A tyrosine near the C terminus of the target, a tetratricopeptide repeat protein from Pseudomonadota, stood out in the binding site because two helices of the starting 68-residue minibinder met over it. All structures were predicted, and each outcome came from comparing the modelled interfaces, with nothing measured.

Target sequence: MSPDGALREITLPFGDPAGQAASLLEAALSRTTHPVEVEKLLRHHLLNDPDYLPAYFALYKLLFRQSRLAEAEEIARNAMDRGARLGGFPPDWQHLAPGTADWSVIHSPAHFYLFTLKALSFILLRRKQLDKCREILEKIGELDPHDLVGASVVRAYADGLTAY

Starting binder sequence: MSKKEKRKKRKRIVVSVVKQIIKRVNSITFSKEVVSEILSVLFYFLKSVNDDDDDEEEDLAEFILLFF

This is the structural model for those sequences.
Amino acid sequence: MSPDGALREITLPFGDPAGQAASLLEAALSRTTHPVEVEKLLRHHLLNDPDYLPAYFALYKLLFRQSRLAEAEEIARNAMDRGARLGGFPPDWQHLAPGTADWSVIHSPAHFYLFTLKALSFILLRRKQLDKCREILEKIGELDPHDLVGASVVRAYADGLTAY
Amino acid sequence: MSKKEKRKKRKRIVVSVVKQIIKRVNSITFSKEVVSEILSVLFYFLKSVNDDDDDEEEDLAEFILLFF
Repeated sequence: MSPDGALREITLPFGDPAGQAASLLEAALSRTTHPVEVEKLLRHHLLNDPDYLPAYFALYKLLFRQSRLAEAEEIARNAMDRGARLGGFPPDWQHLAPGTADWSVIHSPAHFYLFTLKALSFILLRRKQLDKCREILEKIGELDPHDLVGASVVRAYADGLTAY
Repeated sequence: MSKKEKRKKRKRIVVSVVKQIIKRVNSITFSKEVVSEILSVLFYFLKSVNDDDDDEEEDLAEFILLFF
């Protein structure tokens, strides 16, 4: 089955680093009545095209929605590894600096990586790993000083969660 | 955690997140369509802030992952 022919519309918000391709994949997810079939489509697509970043994006969001947080984390980390490979920079977020890549180019693998790192911070927060979440948010603040990926909203969630 | 403490925590989270989203909307240029969608969802959460429905906290979490 062709990935283009199987995808259904899903709602993608602003800040989608993958652009129109991610919008089409998300649009397909929104129209399907069978989440198990959508997951199978996404996983199959990634077996055939492991660099198709929008499928990772759709998959970890689907897993998150189903409260499969450990799997969502795994997929987000895999997406970051592929994004770093495509962007030509180290995959370990702890080694990244403002000069490592142009993090602000919205349709680039670097921006996708950063957006996914923010999603990972939120997944970890939901997994009760607040310290790891905050460490990642601090790094994102260094790489994304204009808050293009919206890490500040995750930080606001974390602040509201804790008696800080 | 008691039911009262869960309700207070949920209210704190919603208020914190809504304040920050409003701050972003005021400081970053978004398309008219995106702003309209954000405001609609914020209105939903603000109307539900005193509700004891745990589904609204889960809806907020999905909204955050979807939009931010």

The binder's first helix ran along the target's last, placing binder Ile13 and Val17 against that tyrosine, target Tyr157. From the binder's third helix, Leu60 and Ile64 reached the same ring, while Ala61 and Leu65 faced target Phe64 and Phe122. Every edit below was made in the binder, and each mutant was compared with the working design, the best sequence up to that point.

## Mutant 1

Leu65 to Val, in the third helix, scored below the working design. The leucine had rested against target Lys61, Phe64, Ala119 and Phe122, whereas valine reached only Phe122. The binder shifted, and its Leu66 and Phe68 lost nonpolar contacts. Valine was probably too short to fill this recess.

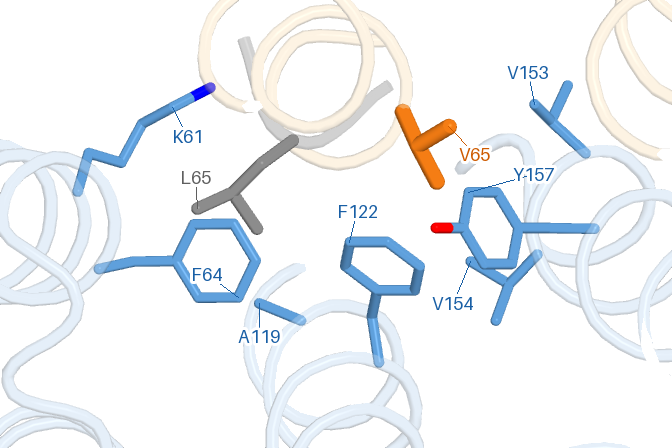
Leu65 to Val near target Lys61, Phe64, Ala119 and Phe122, with the old side chain gray, the new one orange and target residues blue. In every panel, a dashed line is a polar contact in that particular model; the text follows the consensus of the predictions, so the two can differ.

## Mutant 2

With Ala61 to Val, one turn earlier, the binder scored far below the working design. Alanine had fitted against target Phe64 and Phe122, but valine only grazed target Tyr157. The binder moved, drawing its Leu65 away from target Lys61 and Ala119. The space beside the two rings seemed too tight for a branched side chain.

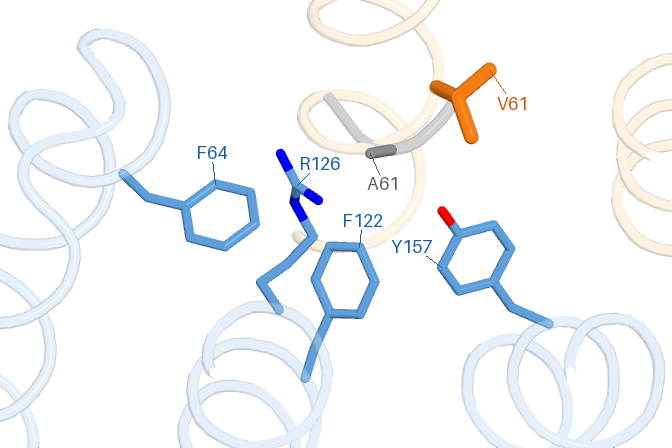
Ala61 to Val beside target Phe64, Phe122, Arg126 and Tyr157.

## Mutant 3

Glu62 to Asp in the third helix, with Phe68 to Tyr at the C terminus, scored about level with the working design. Asp62 stayed against target Arg65 and formed a salt bridge with it. Tyr68 still touched target Val153 but lost the backbone hydrogen bond to target Lys118. Gain and loss may have cancelled, and neither edit was kept.

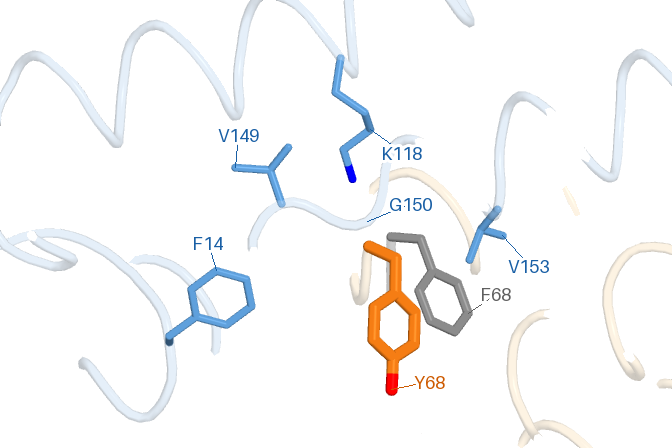
Phe68 to Tyr with target Phe14, Lys118 and Val153.

## Mutant 4

Arg12 to His in the first helix, Phe30 to Val in the following loop and Glu62 to Gln together scored far below the working design. His12 touched target Gly160 and Ala163 but lacked the arginine's hydrogen bond to the Gly160 backbone, and binder Ser16 lost its bond to target Ala156. Gln62 gained a bond to the backbone of target Phe64, while position 30 had no steady contact either way. A loosened first helix was plausible, though no single edit could be blamed.

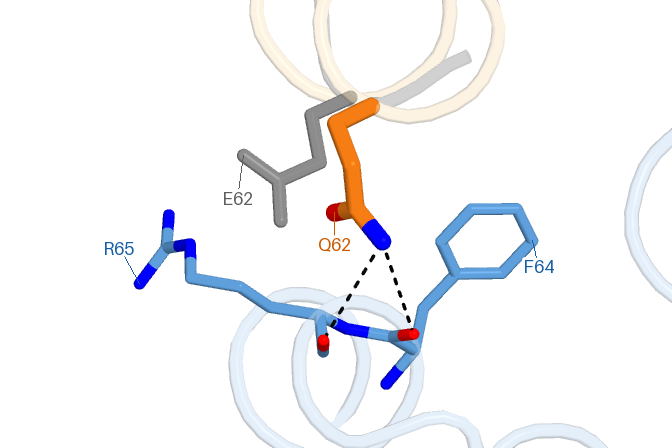
Glu62 to Gln next to target Phe64 and Arg65.

## Mutant 5

Leu65 to Tyr scored far below the working design. The model could not place this binder reliably, so no new contacts could be read. A rigid ring tipped with a hydroxyl may have fitted poorly in the largely nonpolar space that leucine had occupied.

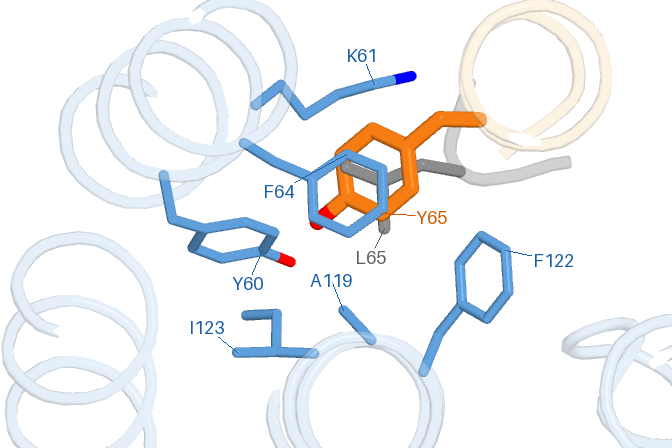
Leu65 to Tyr among target Lys61, Phe64, Ala119 and Phe122.

## Mutant 6

The pairing of Val34 to Ile, in the second helix, with Leu65 to Trp scored below the working design. Position 34 stayed clear of the target. Tryptophan retained leucine's partners, added target Tyr60 and Ile123, and hydrogen bonded to the backbone of target Lys61. However, binder Ala61, Glu62 and Leu66 each lost a contact, suggesting that the large ring gained its reach at its neighbors' expense.

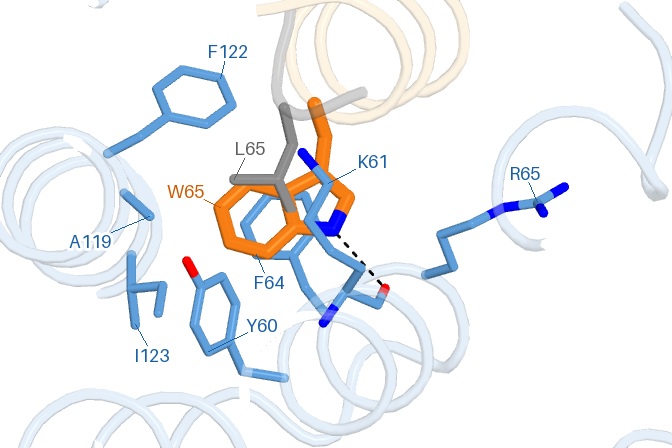
Leu65 to Trp with target Tyr60, Lys61, Phe64, Phe122 and Ile123.

## Mutant 7

Arg12 to Thr and Arg24 to Thr, both in the first helix, left the binder scoring far below the working design. Arg12 had bonded to the backbone of target Gly160, and Arg24 had held target Asp147 through a salt bridge and a backbone bond. No dependable binding arrangement emerged for the mutant. Short, neutral threonines presumably could not replace these anchors, although their separate effects were unknown.

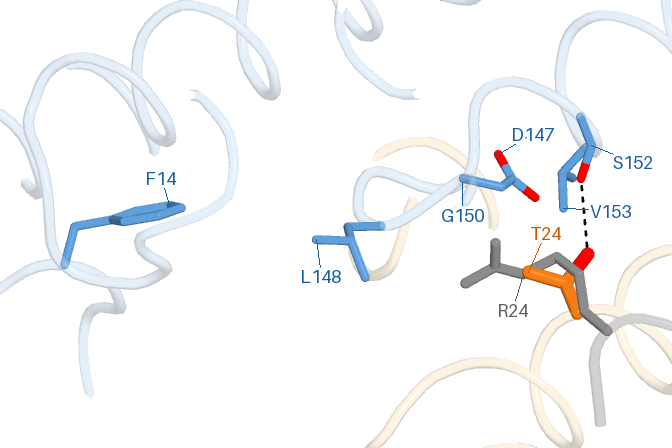
Arg24 to Thr near target Asp147, Leu148 and Gly150.

## Mutant 8

This mutant combined Ser16 to Leu in the first helix with Val34 to Trp and Ile38 to Trp in the second, and it scored far below the working design. Leu16 touched target Ala156 and Asp159 but could not make serine's hydrogen bond to the Ala156 backbone. Trp38 newly reached target Val153, while Trp34 made no lasting contact. The binder changed position, perhaps because of the added bulk, the missing bond or both.

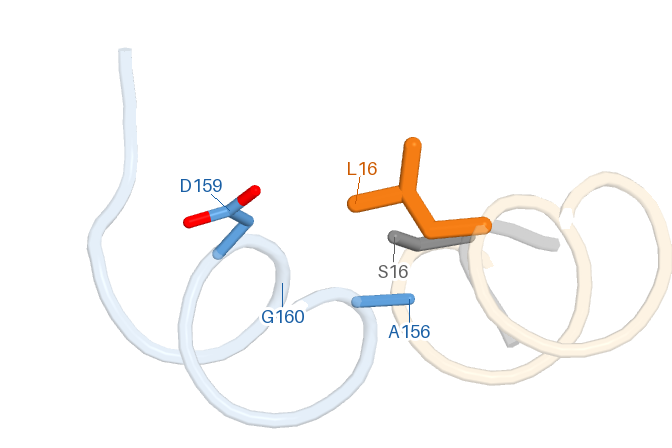
Ser16 to Leu beside target Ala156, Asp159 and Gly160.

## Mutant 9

Val34 to Tyr with Ile38 to Val scored below the working design. Neither second-helix position engaged the target steadily before or after, so the contacts offered no explanation. The binder's own packing may have been disturbed.

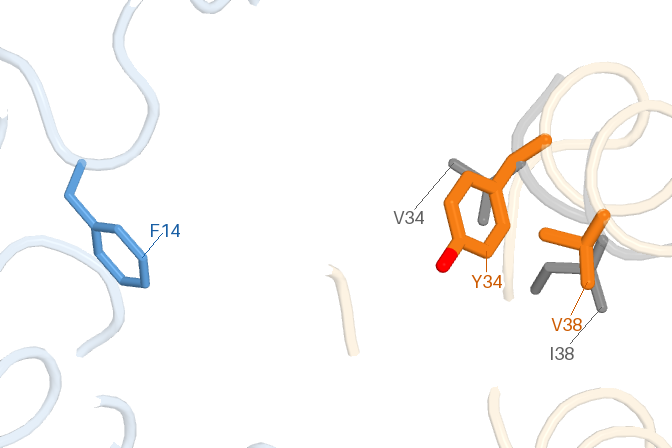
Val34 to Tyr and Ile38 to Val, shown with target Phe14.

## Mutant 10

Glu57 to Leu, in the third helix, scored above the working design and was carried forward. Both side chains merely brushed target Tyr157, so no new contact accounted for the gain. Leucine favors helices, and removing a charge from this very acidic stretch may have steadied it.

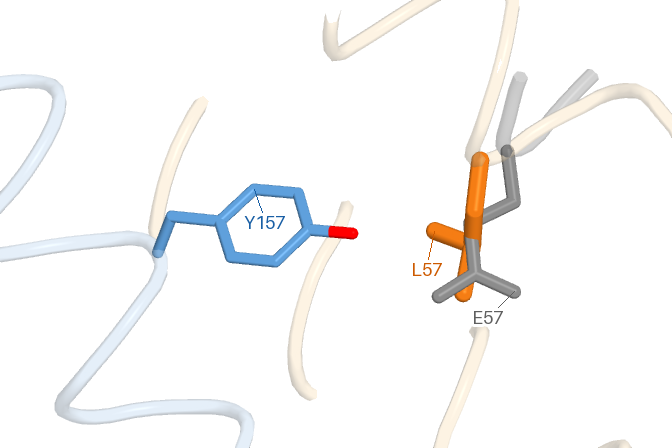
Glu57 to Leu near target Tyr157.

## Mutant 11

Tyr44 to Leu in the second helix, together with Glu62 to Asn, scored above the working design, and both edits were kept. Leu44 gave up the tyrosine's contact with target Pro3. In the working design, Glu62 had formed a salt bridge with target Arg65 but also lay near the like charge of target Asp4. Neutral Asn62 still touched Arg65, and binder Glu58 gained a hydrogen bond to target Ser67. Relief of repulsion may have helped, but the edits were not separated.

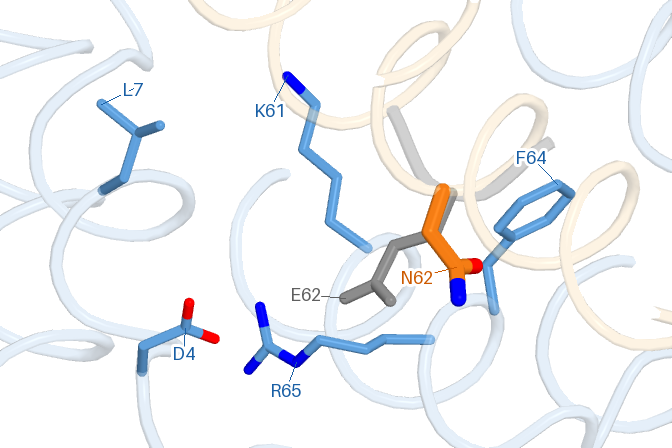
Glu62 to Asn with target Asp4, Phe64 and Arg65.

## Mutant 12

Phe30 to Ala, in the loop after the first helix, scored far below the working design. The ring had only skimmed target Pro13, yet the binder shifted when alanine replaced it. So faint a contact hardly explained the drop, and the phenylalanine may instead have supported the binder's fold.

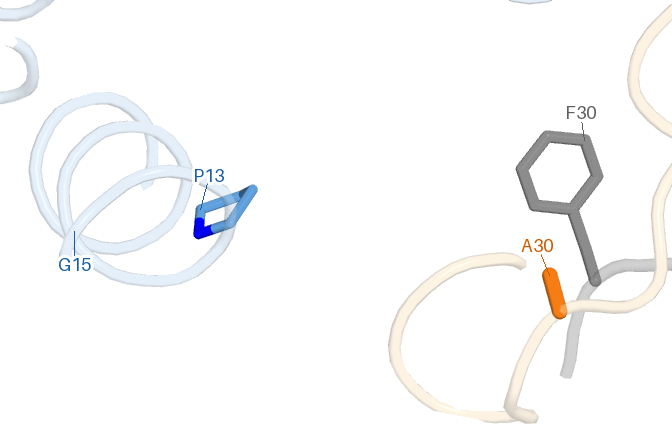
Phe30 to Ala near target Pro13 and Gly15.

## Mutant 13

Two third-helix edits, Leu57 to Arg and Leu66 to Glu, scored far below the working design. Arg57, like the leucine, scarcely met target Tyr157. Glu66 exchanged a nonpolar contact with target Leu12 and a backbone bond to target Lys61 for salt bridges with target Lys61 and Arg65. Attractive charge pairs therefore did not guarantee a better design, and the contacts left the cause unclear.

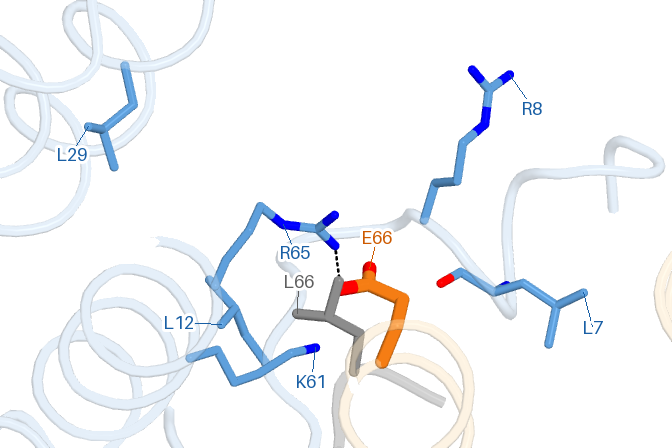
Leu66 to Glu among target Leu12, Lys61 and Arg65.

## Mutant 14

Leu65 to Met with Leu66 to Glu scored above the working design and replaced it. The binder settled into a different position, with Met65 touching all of leucine's partners as well as target Tyr60, and Glu66 forming a salt bridge with target Lys61. Flexible, unbranched methionine may have followed the recess better than a short branch or rigid ring, though it was never tested alone. Since Glu66 appeared here too, Arg57 became the likelier cause of the drop in mutant 13.

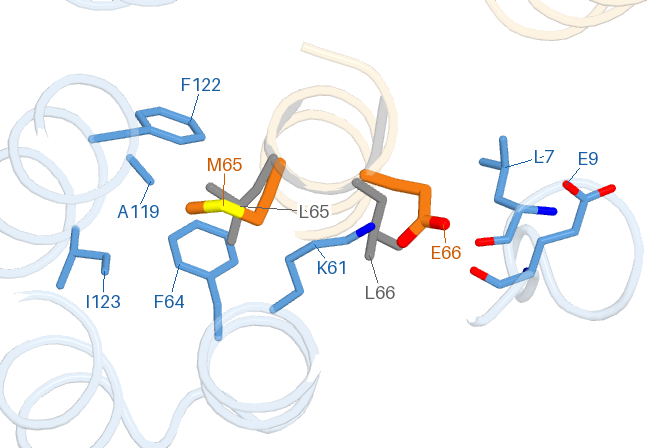
Leu65 to Met and Leu66 to Glu with target Lys61, Phe64, Ala119 and Phe122.

## Mutant 15

Arg24 to Tyr scored below the working design. Tyrosine lay against target Asp147, Gly150 and Val153 and bonded to the backbone of target Leu148 and Gly150, but it could not keep the salt bridge to Asp147. Along the same helix, binder Arg12 lost its bond to target Gly160 and binder Ile13 left target Tyr157. New contacts elsewhere did not compensate, suggesting that the positive charge mattered.

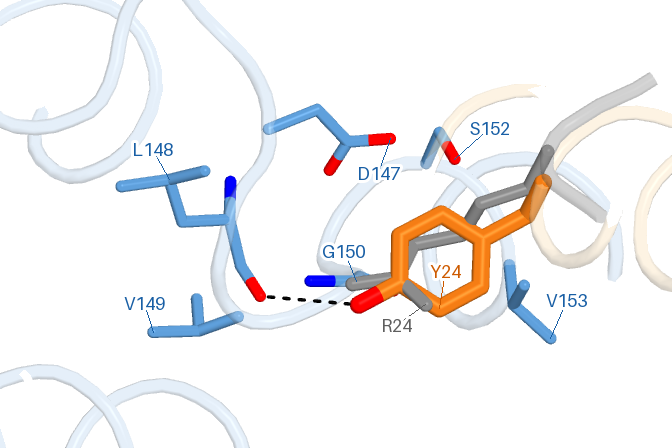
Arg24 to Tyr beside target Asp147, Leu148, Gly150 and Val153.

## Mutant 16

Asn62 to Val and Phe63 to Ala, neighbors in the third helix, scored below the working design. Val62 still touched target Arg65, and position 63 had no steady partner in either form. Binder Glu58 gained a salt bridge with target Arg126, while binder Met65 slipped off target Tyr60. These changes explained little, and losing Phe63 may have weakened the binder's internal packing.

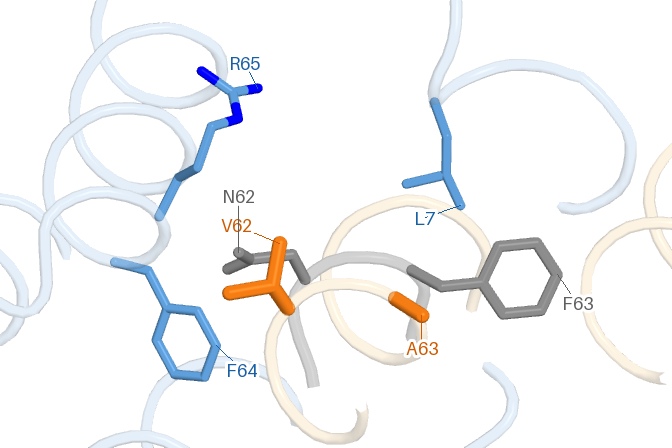
Asn62 to Val and Phe63 to Ala near target Leu7, Phe64 and Arg65.

## Mutant 17

Ile13 to Val, Val18 to Ala and Arg24 to Lys, all in the first helix, scored above the working design and were retained. Val13 preserved the contacts with target Tyr157, Gly160 and Leu161, and position 18 remained off the interface. Lys24 kept the salt bridge and backbone bond to target Asp147, though it no longer reached target Leu148 or Gly150. Binder Leu57 and Ala61 now engaged target Tyr157, while Met65 left target Tyr60. The smaller side chains may have let the helices settle, but the gain belonged to the set.

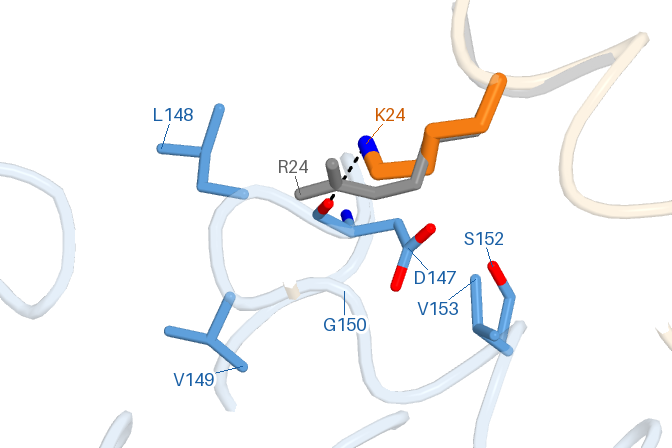
Arg24 to Lys with target Asp147, Leu148 and Gly150.

## What the predictions favored

Mutant 17 was the best design overall. It scored far above the starting binder, and its interface was predicted with confidence.

Final binder sequence: MSKKEKRKKRKRVVVSVAKQIIKKVNSITFSKEVVSEILSVLFLFLKSVNDDDDDELEDLANFIMEFF

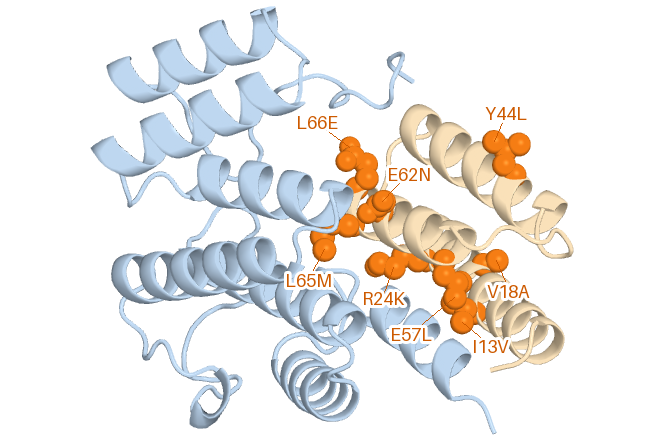
The final complex, with the target pale blue, the binder pale orange and side chains that differ from the start as orange spheres.

The predictions favored a nonpolar center, with binder Val13, Val17, Leu60 and Ile64 around target Tyr157, and binder Ile21 and Phe68 against target Val153. Beside target Phe64 and Phe122, they favored a small alanine at binder position 61 and a medium-sized, flexible side chain at 65. Methionine paired with Glu66 did best there, while valine and aromatic rings fared worse.

Around that center, the favored design had a long, positive side chain at binder position 24 for target Asp147. Binder Arg12, Ser16 and Gln20 hydrogen bonded to target Gly160, Ala156 and Ser152, respectively, although none was edited alone. Leucine was preferred at binder position 57, and neutral asparagine at 62 accompanied a gain.

The results argued against enlarging binder Ala61, removing the charge at 24, shrinking Phe30 or adding bulky rings at 34 and 38. Extra contacts often failed to raise the score when they came at the cost of those already in place.